An antibody Fv against a tetratricopeptide repeat protein

A surface that places charged side chains beside exposed nonpolar ones poses a double problem. A binder must cover the nonpolar atoms while leaving each charge either in water or next to a suitable partner. Tetratricopeptide repeat protein 1-like, from Pentapetalae, presented such a surface along its helices and connecting loops. The sequence used may represent one domain of the protein.

Target: MHLNKEKYDNTVKECTKALDLNPVYIKALVRRGEAHEKLEHFEEAIADMKKILEIDPSNDQARKAIRRLEPLAAEKREMMKR

Starting Fv: VH: QVQLQESGPGLVKPSETLSLTCTVSGGSISSRTASWGWIRQPPGKGLEWIGSIDHRGRTNYNPSLKSRVTISVDTSKNQFSLKMNSMTAADTAVYYCARAYAIRKYPSGSGRSYFFLYWGQGTLVTVSS VL: QSALTQPPSVSGAPGQRVAISCTGSSANIGEFVLVHWYQQLPRTAPKLLIYGNNQRASGVPDRFSGSQSGTSASLVITGLQPEDEADYFCQSTDSSTGVNVFGTGTKVTVL

Folding the sequences together gives this model.
């Protein structure tokens, strides 16, 4: 658990540096979104997928990811209220 | 998806001021990763960048036009605008609004460049007496 | 000098390879400058094809490619198709002034 979290935190950091250089780099958005999902940062993952769709509206991977992630984000919000 | 639409008069008399508006939909004009530009093209000729404005209201203008150009943003309407004074027949062109992104070659900040990903359909402005 | 120079026209038969050059000063094409390419079909707005020297925009076929070396950049179209008949513009940001500069434009004719 500790090593897995560090791996995904490092991926988020590296992808963020790449996106500072090239803000339309879809591969970095995919990688960062996947790392965010592994960290259970579902809203951040959805935000990265939405950026992909802004750049490429035909991206099925991003659209499918949003459909999968939205219930997870909603479930986490409900759990946090309790 | 982001869409841009130019609006304004198609006919301007010599010496008068051109005023154009670009309406942005499918995205926020306040996006911190984008800037907003105006580019024109005289009929049958090439493209000329007029100027750009970023999310903080900072402008950059083509030096050849700077003395008579003002670009502004209205965040409440999700719009940005072009005003160009002292129009002449040489200013007859199709005017495009566009969304620009900054890309950098090196982390140091050197090699910064802008490209225009989303364009409006363009509006013809004719300057005629 | 500060403008990007392109050949006025190039032509090729369907299936052939054509290349469009874009040359400028070291301030607007060089080691510290990235070049972008646009296609403009008749009576339409320009469309981004290539950005950052060699990155294809979303939806652009892989028969379009870009490169940069020295103070020159190149757009290559392989497998030329009738729908590729258009005007093509390079563009960069001058590293000394921050001014966005377009190339003079190249008309591609498909024979």
């Amino acid at each position: 658990m500790h090593l897995n979290k560090e791996k995904y935190d490092n991926t988020v950091k590296e992808c963020t540096k790449a996106l500072d250089l090239n803000p339309v780099y879809i591969k970095a958005l995919v990688r960062r979104g996947e790392a965010h999902e592994k960290l259970e940062h579902f809203e951040e993952a959805i935000a990265d997928m939405k950026k992909i769709l802004e750049i490429d509206p035909s991206n099925d991977q991003a659209r499918k990811a949003i459909r999968r992630l939205e219930p997870l984000a909603a479930e986490k919000r409900e759990m946090m209220k309790r | 998806q982001v869409q841009l639409q130019e609006s304004g008069p198609g006919l301007v008399k010599p010496s008068e001021t051109l005023s154009l508006t670009c309406t942005v939909s499918g995205g926020s004009i306040s996006s911190r990763t984008a800037s907003w530009g105006w580019i024109r093209q005289p009929p049958g000729k090439g493209l000329e960048w007029i100027g750009s404005i970023d999310h903080r209201g900072r402008t950059n203008y083509n030096p050849s036009l700077k003395s008579r150009v003002t670009i502004s943003v209205d965040t409440s309407k999700n719009q940005f605008s072009l005003k160009m004074n002292s129009m002449t027949a040489a200013d007859t062109a199709v005017y495009y609004c566009a969304r620009a992104y900054a890309i950098r070659k090196y982390p140091s900040g050197s090699g910064r460049s802008y490209f225009f990903l989303y364009w409006g359909q363009g509006t013809l402005v004719t300057v005629s007496s | 000098q500060s403008a990007l120079t392109q050949p006025p026209s190039v032509s090729g038969a369907p299936g052939q390879r054509v290349a469009i050059s874009c040359t400028g000063s070291s301030a607007n094409i060089g080691e510290f400058v990235l070049v972008h390419w646009y296609q403009q079909l008749p009576r339409t707005a320009p469309k981004l094809l290539i950005y950052g020297n060699n990155q294809r925009a979303s939806g652009v076929p892989d028969r379009f490619s870009g490169s940069q070396s020295g103070t020159s950049a190149s757009l290559v179209i392989t497998g030329l198709q009738p729908e590729d008949e258009a005007d093509y513009f390079c563009q960069s940001t001058d590293s000394s002034t921050g001014v966005n500069v377009f190339g003079t434009g190249t008309k591609v004719t498909v024979l």

All structures and binding effects described here were computed, and experiments would be needed to confirm them. Binder residues carry H: or L: for the heavy or light chain, and target residues have no prefix. Numbering runs sequentially along each chain and follows no antibody convention. Each round altered the working design, the best obtained up to that point, and was compared with it. The starting Fv could not be placed reliably on the target.

Round 1 combined H:R32→S, H:K105→T and L:S95→K, and predicted binding deteriorated relative to the working design. Two positive charges left CDR-H1 and CDR-H3, while one entered CDR-L3. Neither Fv had a dependable binding geometry, so no contact could explain the decline.

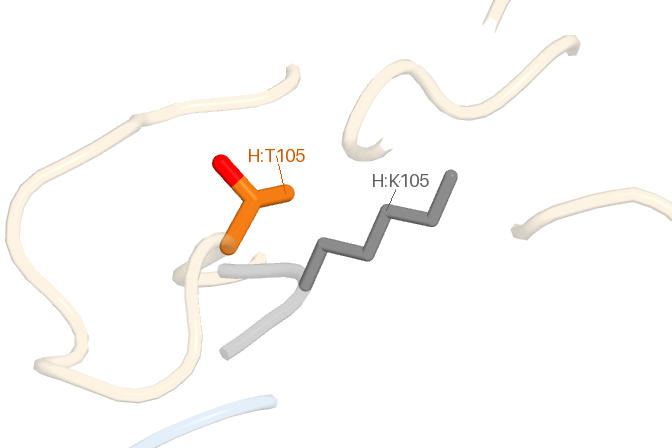
H:K105→T is shown with no target residue near enough to draw; close-ups use gray for the old side chain, orange for the new and blue for the target. The close-ups each come from a single predicted structure, whose polar contacts are dashed; the text follows the consensus of the predictions, so the two can differ.

Round 2 paired H:Y106→W with L:Y51→R, and computed affinity went down. The first enlarged an aromatic ring in CDR-H3, and the second replaced a framework ring with a flexible cation. The placement remained uncertain, and both were discarded.

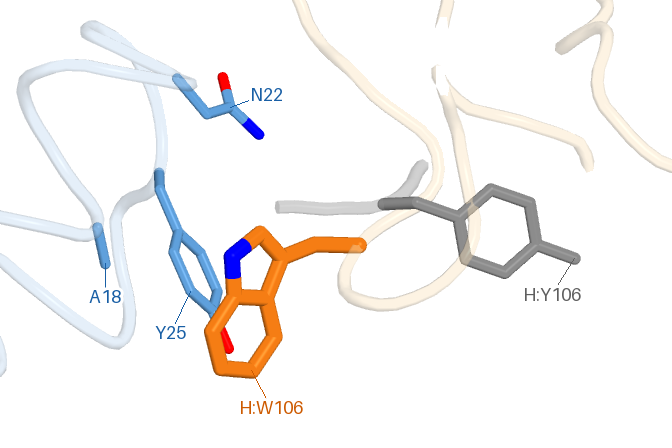
H:Y106→W is shown near A18, N22 and Y25, with the old binder overlaid on the new pose.

In round 3, the variant with H:Y101→I, H:Y106→F and H:Y118→H showed reduced predicted binding. Three CDR-H3 tyrosines lost their hydroxyl groups, and one also lost its ring. Again there was no reliable complex to interpret.

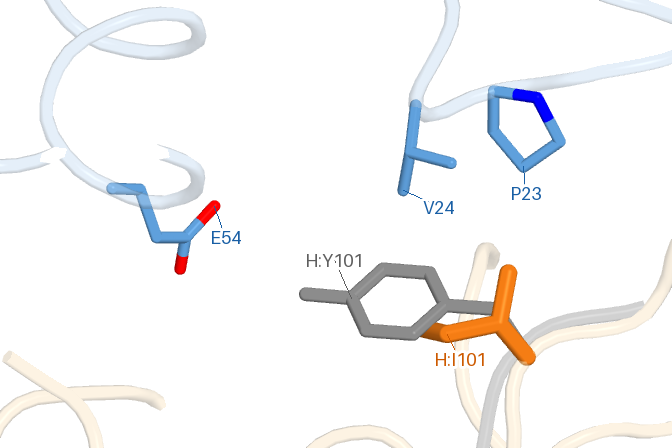
H:Y101→I is shown with P23, V24 and E54.

In round 4, the binder with H:R99→K, H:Y106→R and H:F115→T was predicted to underperform the working design. Exchanging two aromatic residues for polar ones made CDR-H3 less hydrophobic but did not settle its placement. The starting sequence remained the working design.

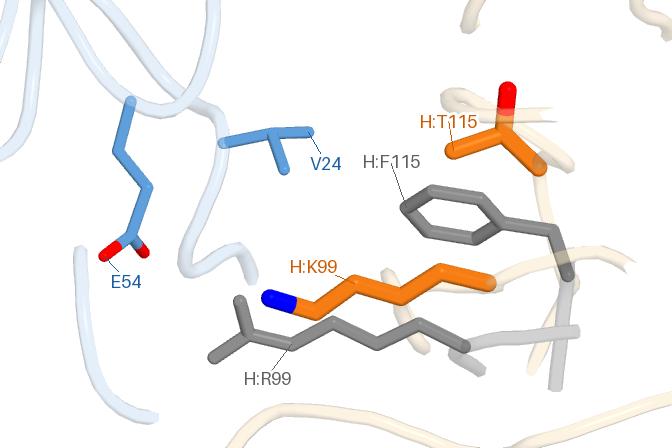
H:R99→K and H:F115→T are shown with V24 and E54.

Round 5 introduced H:T33→D, H:Y118→F and L:Q55→I, and predicted binding improved greatly. A defined complex emerged, in which H:D33 of CDR-H1 formed a salt bridge with K51 on a target helix. H:F118 in CDR-H3 grazed E54 and I55, and L:I55 in CDR-L2 brushed N22. A carboxylate complements lysine as a neutral threonine cannot, so the new ion pair plausibly helped fix the orientation, although its effect was not isolated. All three substitutions entered the working design.

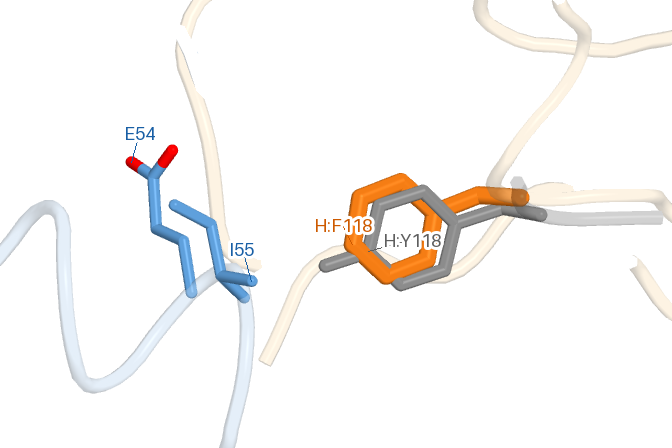
H:Y118→F is shown with E54 and I55.

Round 6 tested H:G27→S and H:L117→D, and computed affinity was essentially flat. H:S27 in CDR-H1 made the same marginal contact with E54 as the glycine, while H:D117 in CDR-H3 gave up the leucine's slight contact with V24. Elsewhere, H:R99 traded its salt bridge with E54 for a hydrogen bond to the I55 backbone, and H:S31 gained a hydrogen bond to E54. Gains and losses may have cancelled, and the pair was not kept.

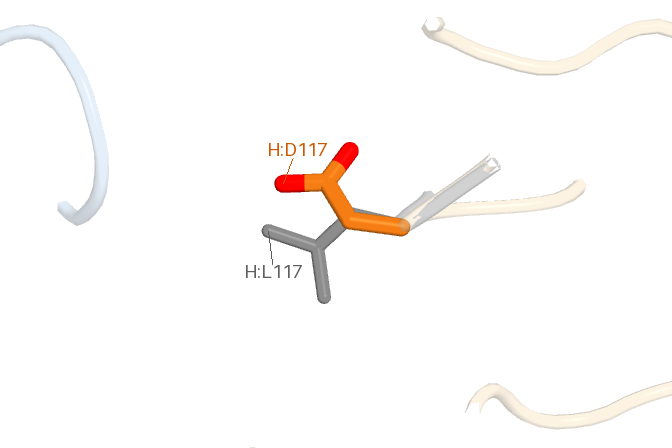
H:L117→D is shown with the old binder overlaid on the new pose and no target residue within drawing range.

In round 7, the variant with H:Y114→H and L:S58→K showed improved predicted binding. Position H:114 in CDR-H3 made no persistent contact with either side chain. In CDR-L2, the serine had rested against D56 in a target loop, and the lysine kept that contact while adding a salt bridge. H:V2 also gained a main-chain hydrogen bond with E54. Charge pairing offered the more direct explanation, and both substitutions were carried forward.

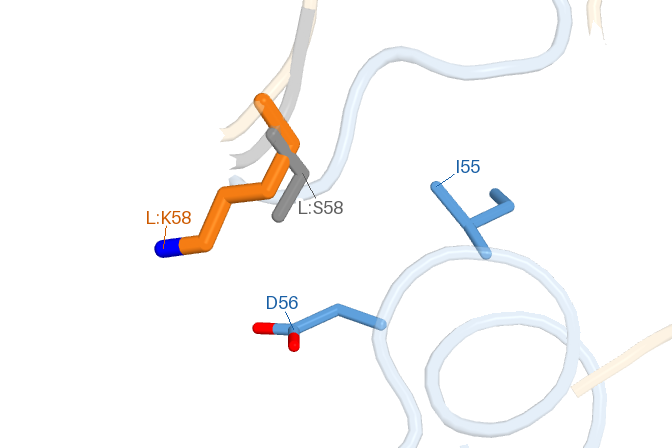
L:S58→K is shown with I55 and D56.

In round 8, the binder with H:A102→L, H:Y106→K and L:Y51→W was predicted to fall far short of the working design. Previously, H:A102 in CDR-H3 had lightly touched L21 and P23, H:Y106 had grazed L21, and L:Y51 had lain against N22 and V24 while hydrogen bonding to N22. The variant no longer had a reliable placement. The larger leucine and tryptophan may have crowded this loop, or the lysine may have suited L21 poorly.

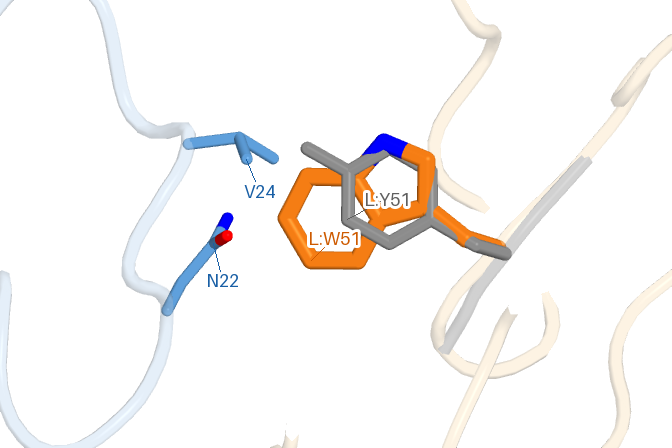
L:Y51→W is shown with N22 and V24, with the variant overlaid on the earlier design's pose.

Round 9 brought together H:S28→E, H:Y106→D and H:L117→V, and predicted binding deteriorated sharply. The original residues had made only glancing contacts, with E54, L21 and V24 respectively, yet the defined complex was lost. Repulsion between E54 and the new CDR-H1 glutamate was one possible cause, and a carboxylate beside nonpolar L21 was another.

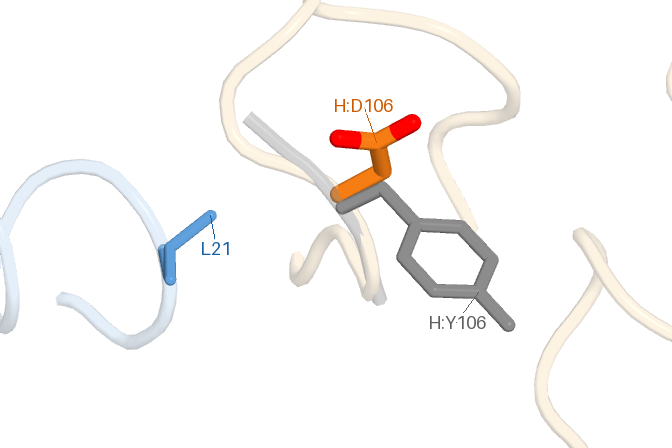
H:Y106→D is shown with L21.

Round 10 altered CDR-H3 with H:I103→T, H:R104→D and H:Y106→G, and computed affinity dropped steeply. H:I103 had packed against N22, H:R104 had contacted L21 and shared a main-chain hydrogen bond with it, and H:Y106 had brushed L21. The variant could not be positioned with confidence. It offered less nonpolar surface and put a negative charge in the neighborhood of D20, either of which could have contributed. The round 7 design stayed in place.

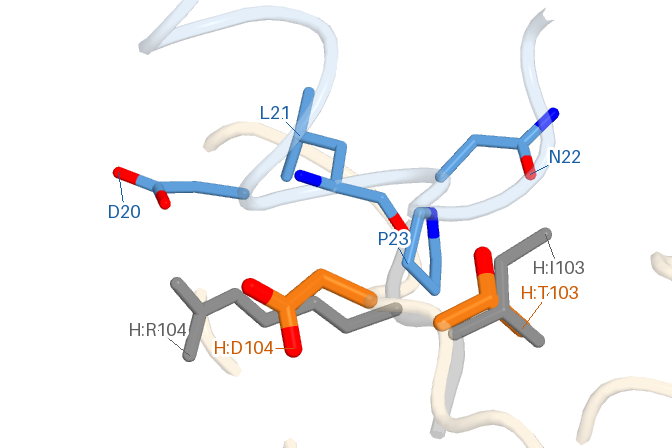
H:R104→D and H:I103→T are shown with D20, L21, N22 and P23, with the variant overlaid on the earlier design's pose.

In round 11, the variant with H:L117→F and L:Y51→K showed reduced predicted binding. H:F117 pressed more fully against V24 than the leucine had, but L:K51 lost the tyrosine's hydrogen bond and only skimmed N22 and V24. Meanwhile, H:I103 moved from N22 to L21 and P23, H:R104 released L21, and H:S31 gained a hydrogen bond to E54. Losing the ring's broad face at L:51 may have outweighed the added packing. Neither substitution was retained.

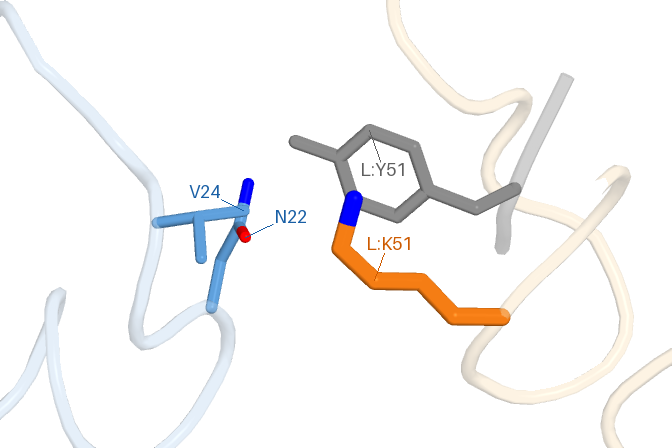
L:Y51→K is shown with N22 and V24.

In round 12, the binder with H:R32→T, H:Y106→P and L:Y51→F was predicted to outbind the working design. H:T32 lightly touched A47 and K51, where the arginine had made no lasting contact. H:P106 sat against L21, which the tyrosine had only grazed. L:F51 preserved the packing on N22 and V24 without the hydrogen bond, suggesting that the hydroxyl was dispensable. H:I103, H:R104 and H:S31 rearranged as in round 11, so that shift alone could not explain the gain. A compact proline against leucine and the removal of a cation near K51 were both plausible contributors. All three substitutions were adopted.

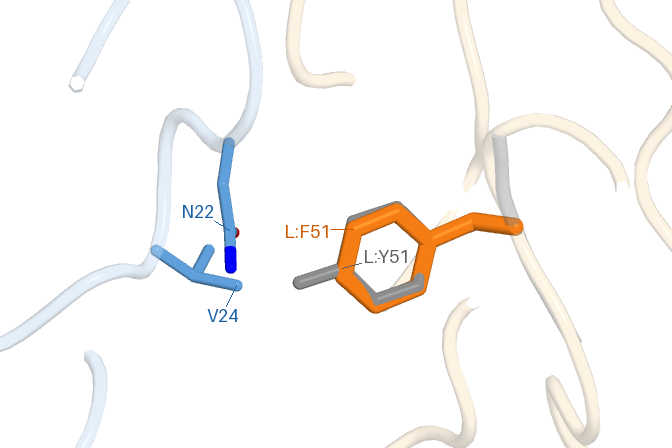
L:Y51→F is shown with N22 and V24, with the old binder overlaid on the new pose.

Round 13 combined H:G109→R with H:L117→Y, and predicted binding deteriorated markedly. Position H:109 in CDR-H3 had no stable contact before or after. H:Y117 lay against P23, whereas the leucine had brushed V24, and the Fv took a different pose. The new contact thus belonged to a less favorable arrangement, whose cause the contacts did not reveal.

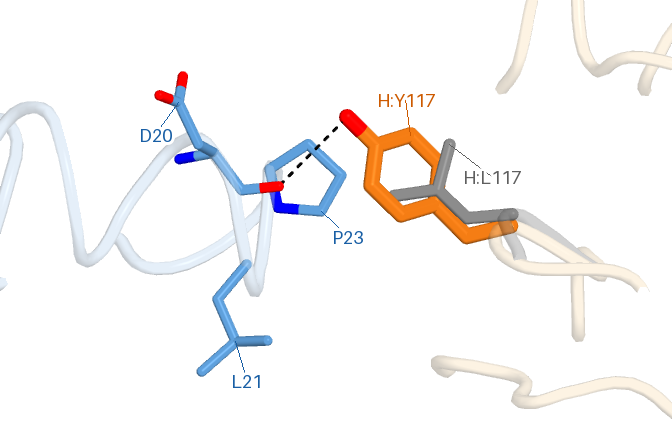
H:L117→Y is shown with D20, L21 and P23, with the old binder overlaid on the new pose.

Round 14 made H:H55→R, H:P107→R and the reversion L:K58→S, and computed affinity fell. The arginines, in CDR-H2 and CDR-H3, stayed clear of the target like the residues they replaced. L:K58 had by then only a light contact with D56, and the serine had none. The decline was consistent with a useful attraction between lysine and aspartate, so L:K58 remained.

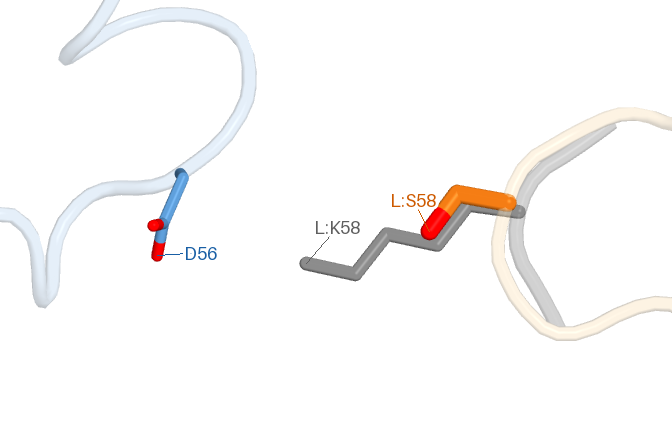
L:K58→S is shown with D56.

In round 15, the variant with H:S35→Y, H:H55→R and H:A100→I showed about the same predicted binding. These positions, one in each heavy-chain CDR, made no sustained target contact in either form. H:T32 gained a hydrogen bond to K51 without evident benefit, and the working design was unchanged.

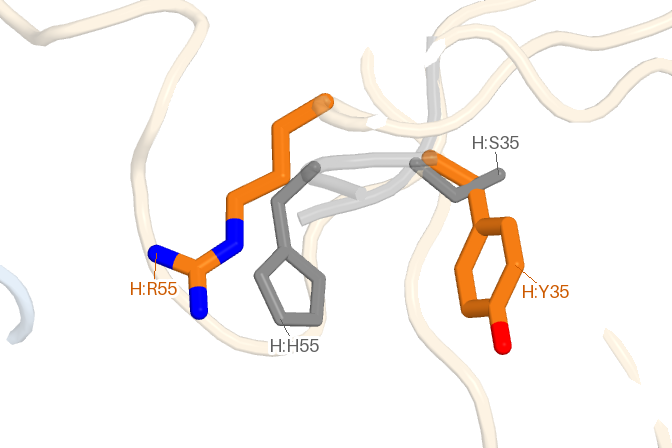
H:S35→Y and H:H55→R are shown with no target residue close enough to draw.

In round 16, the binder with H:S35→Y and H:P107→R was predicted to roughly match the working design. Neither position engaged the target before or after, although H:T32 and H:D33 added contacts with K51 and H:S28 gained a backbone hydrogen bond to E54. The pair was not kept. Both arginines of round 14 had now appeared in neutral variants, which pointed toward L:K58→S as the cause of that decline without proving it.

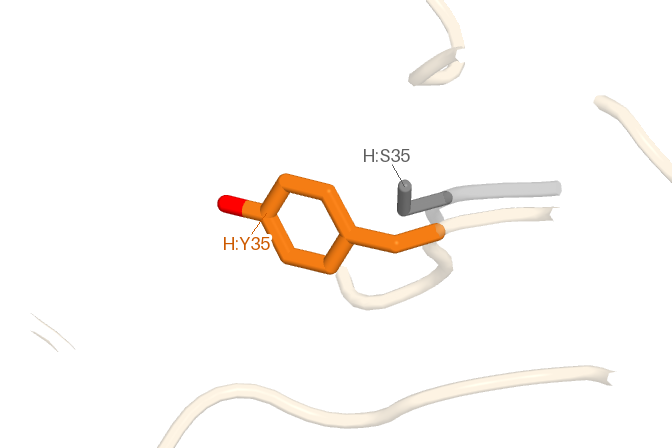
H:S35→Y is shown with no target residue in drawing range.

The best design overall was that of round 12. It carried H:R32→T, H:T33→D, H:Y106→P, H:Y114→H, H:Y118→F, L:Y51→F, L:Q55→I and L:S58→K. Its predicted binding was far better than that of the starting Fv, and its modelled interface was moderately confident.

Final Fv: VH: QVQLQESGPGLVKPSETLSLTCTVSGGSISSTDASWGWIRQPPGKGLEWIGSIDHRGRTNYNPSLKSRVTISVDTSKNQFSLKMNSMTAADTAVYYCARAYAIRKPPSGSGRSHFFLFWGQGTLVTVSS VL: QSALTQPPSVSGAPGQRVAISCTGSSANIGEFVLVHWYQQLPRTAPKLLIFGNNIRAKGVPDRFSGSQSGTSASLVITGLQPEDEADYFCQSTDSSTGVNVFGTGTKVTVL

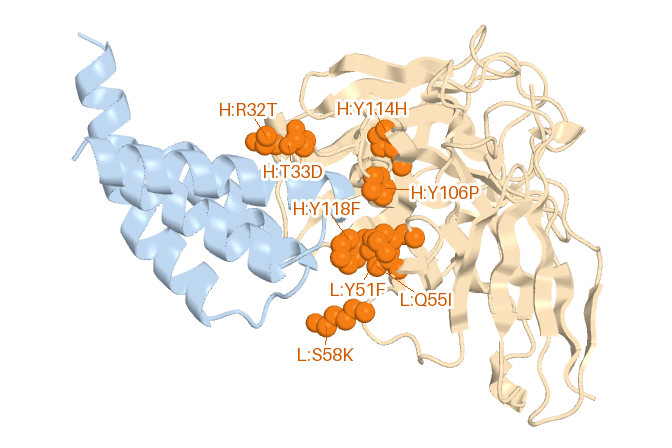
The final complex is shown with the target in pale blue, the binder in pale orange and the side chains that differ from the start as orange spheres.

The predictions favored nonpolar cover for the stretch from L21 to V24. H:P106 and H:I103 met L21, while H:I103, H:Y101 and H:F115 surrounded P23. H:Y101 also reached V24, and L:F51 lay across N22 and V24. At the edge of this patch, H:R104 packed against D20 and joined it through a main-chain hydrogen bond.

On the charged side, the models favored an acid at H:33 for K51, a base at H:99 and a hydroxyl at H:31 for E54, and probably a lysine at L:58 near D56. H:F118 and H:V2 packed around E54, the latter also bonding through its backbone, and H:Q1 rested on P57.

The predictions argued against a charged or larger residue at L:51, a charge at H:106, an aromatic ring at H:117 and added acids at H:28 or H:104. Because substitutions were always tested in groups, these cautions remained inferences. Added bulk or charge at the noncontacting positions H:35, H:55, H:100 and H:107 brought no predicted gain.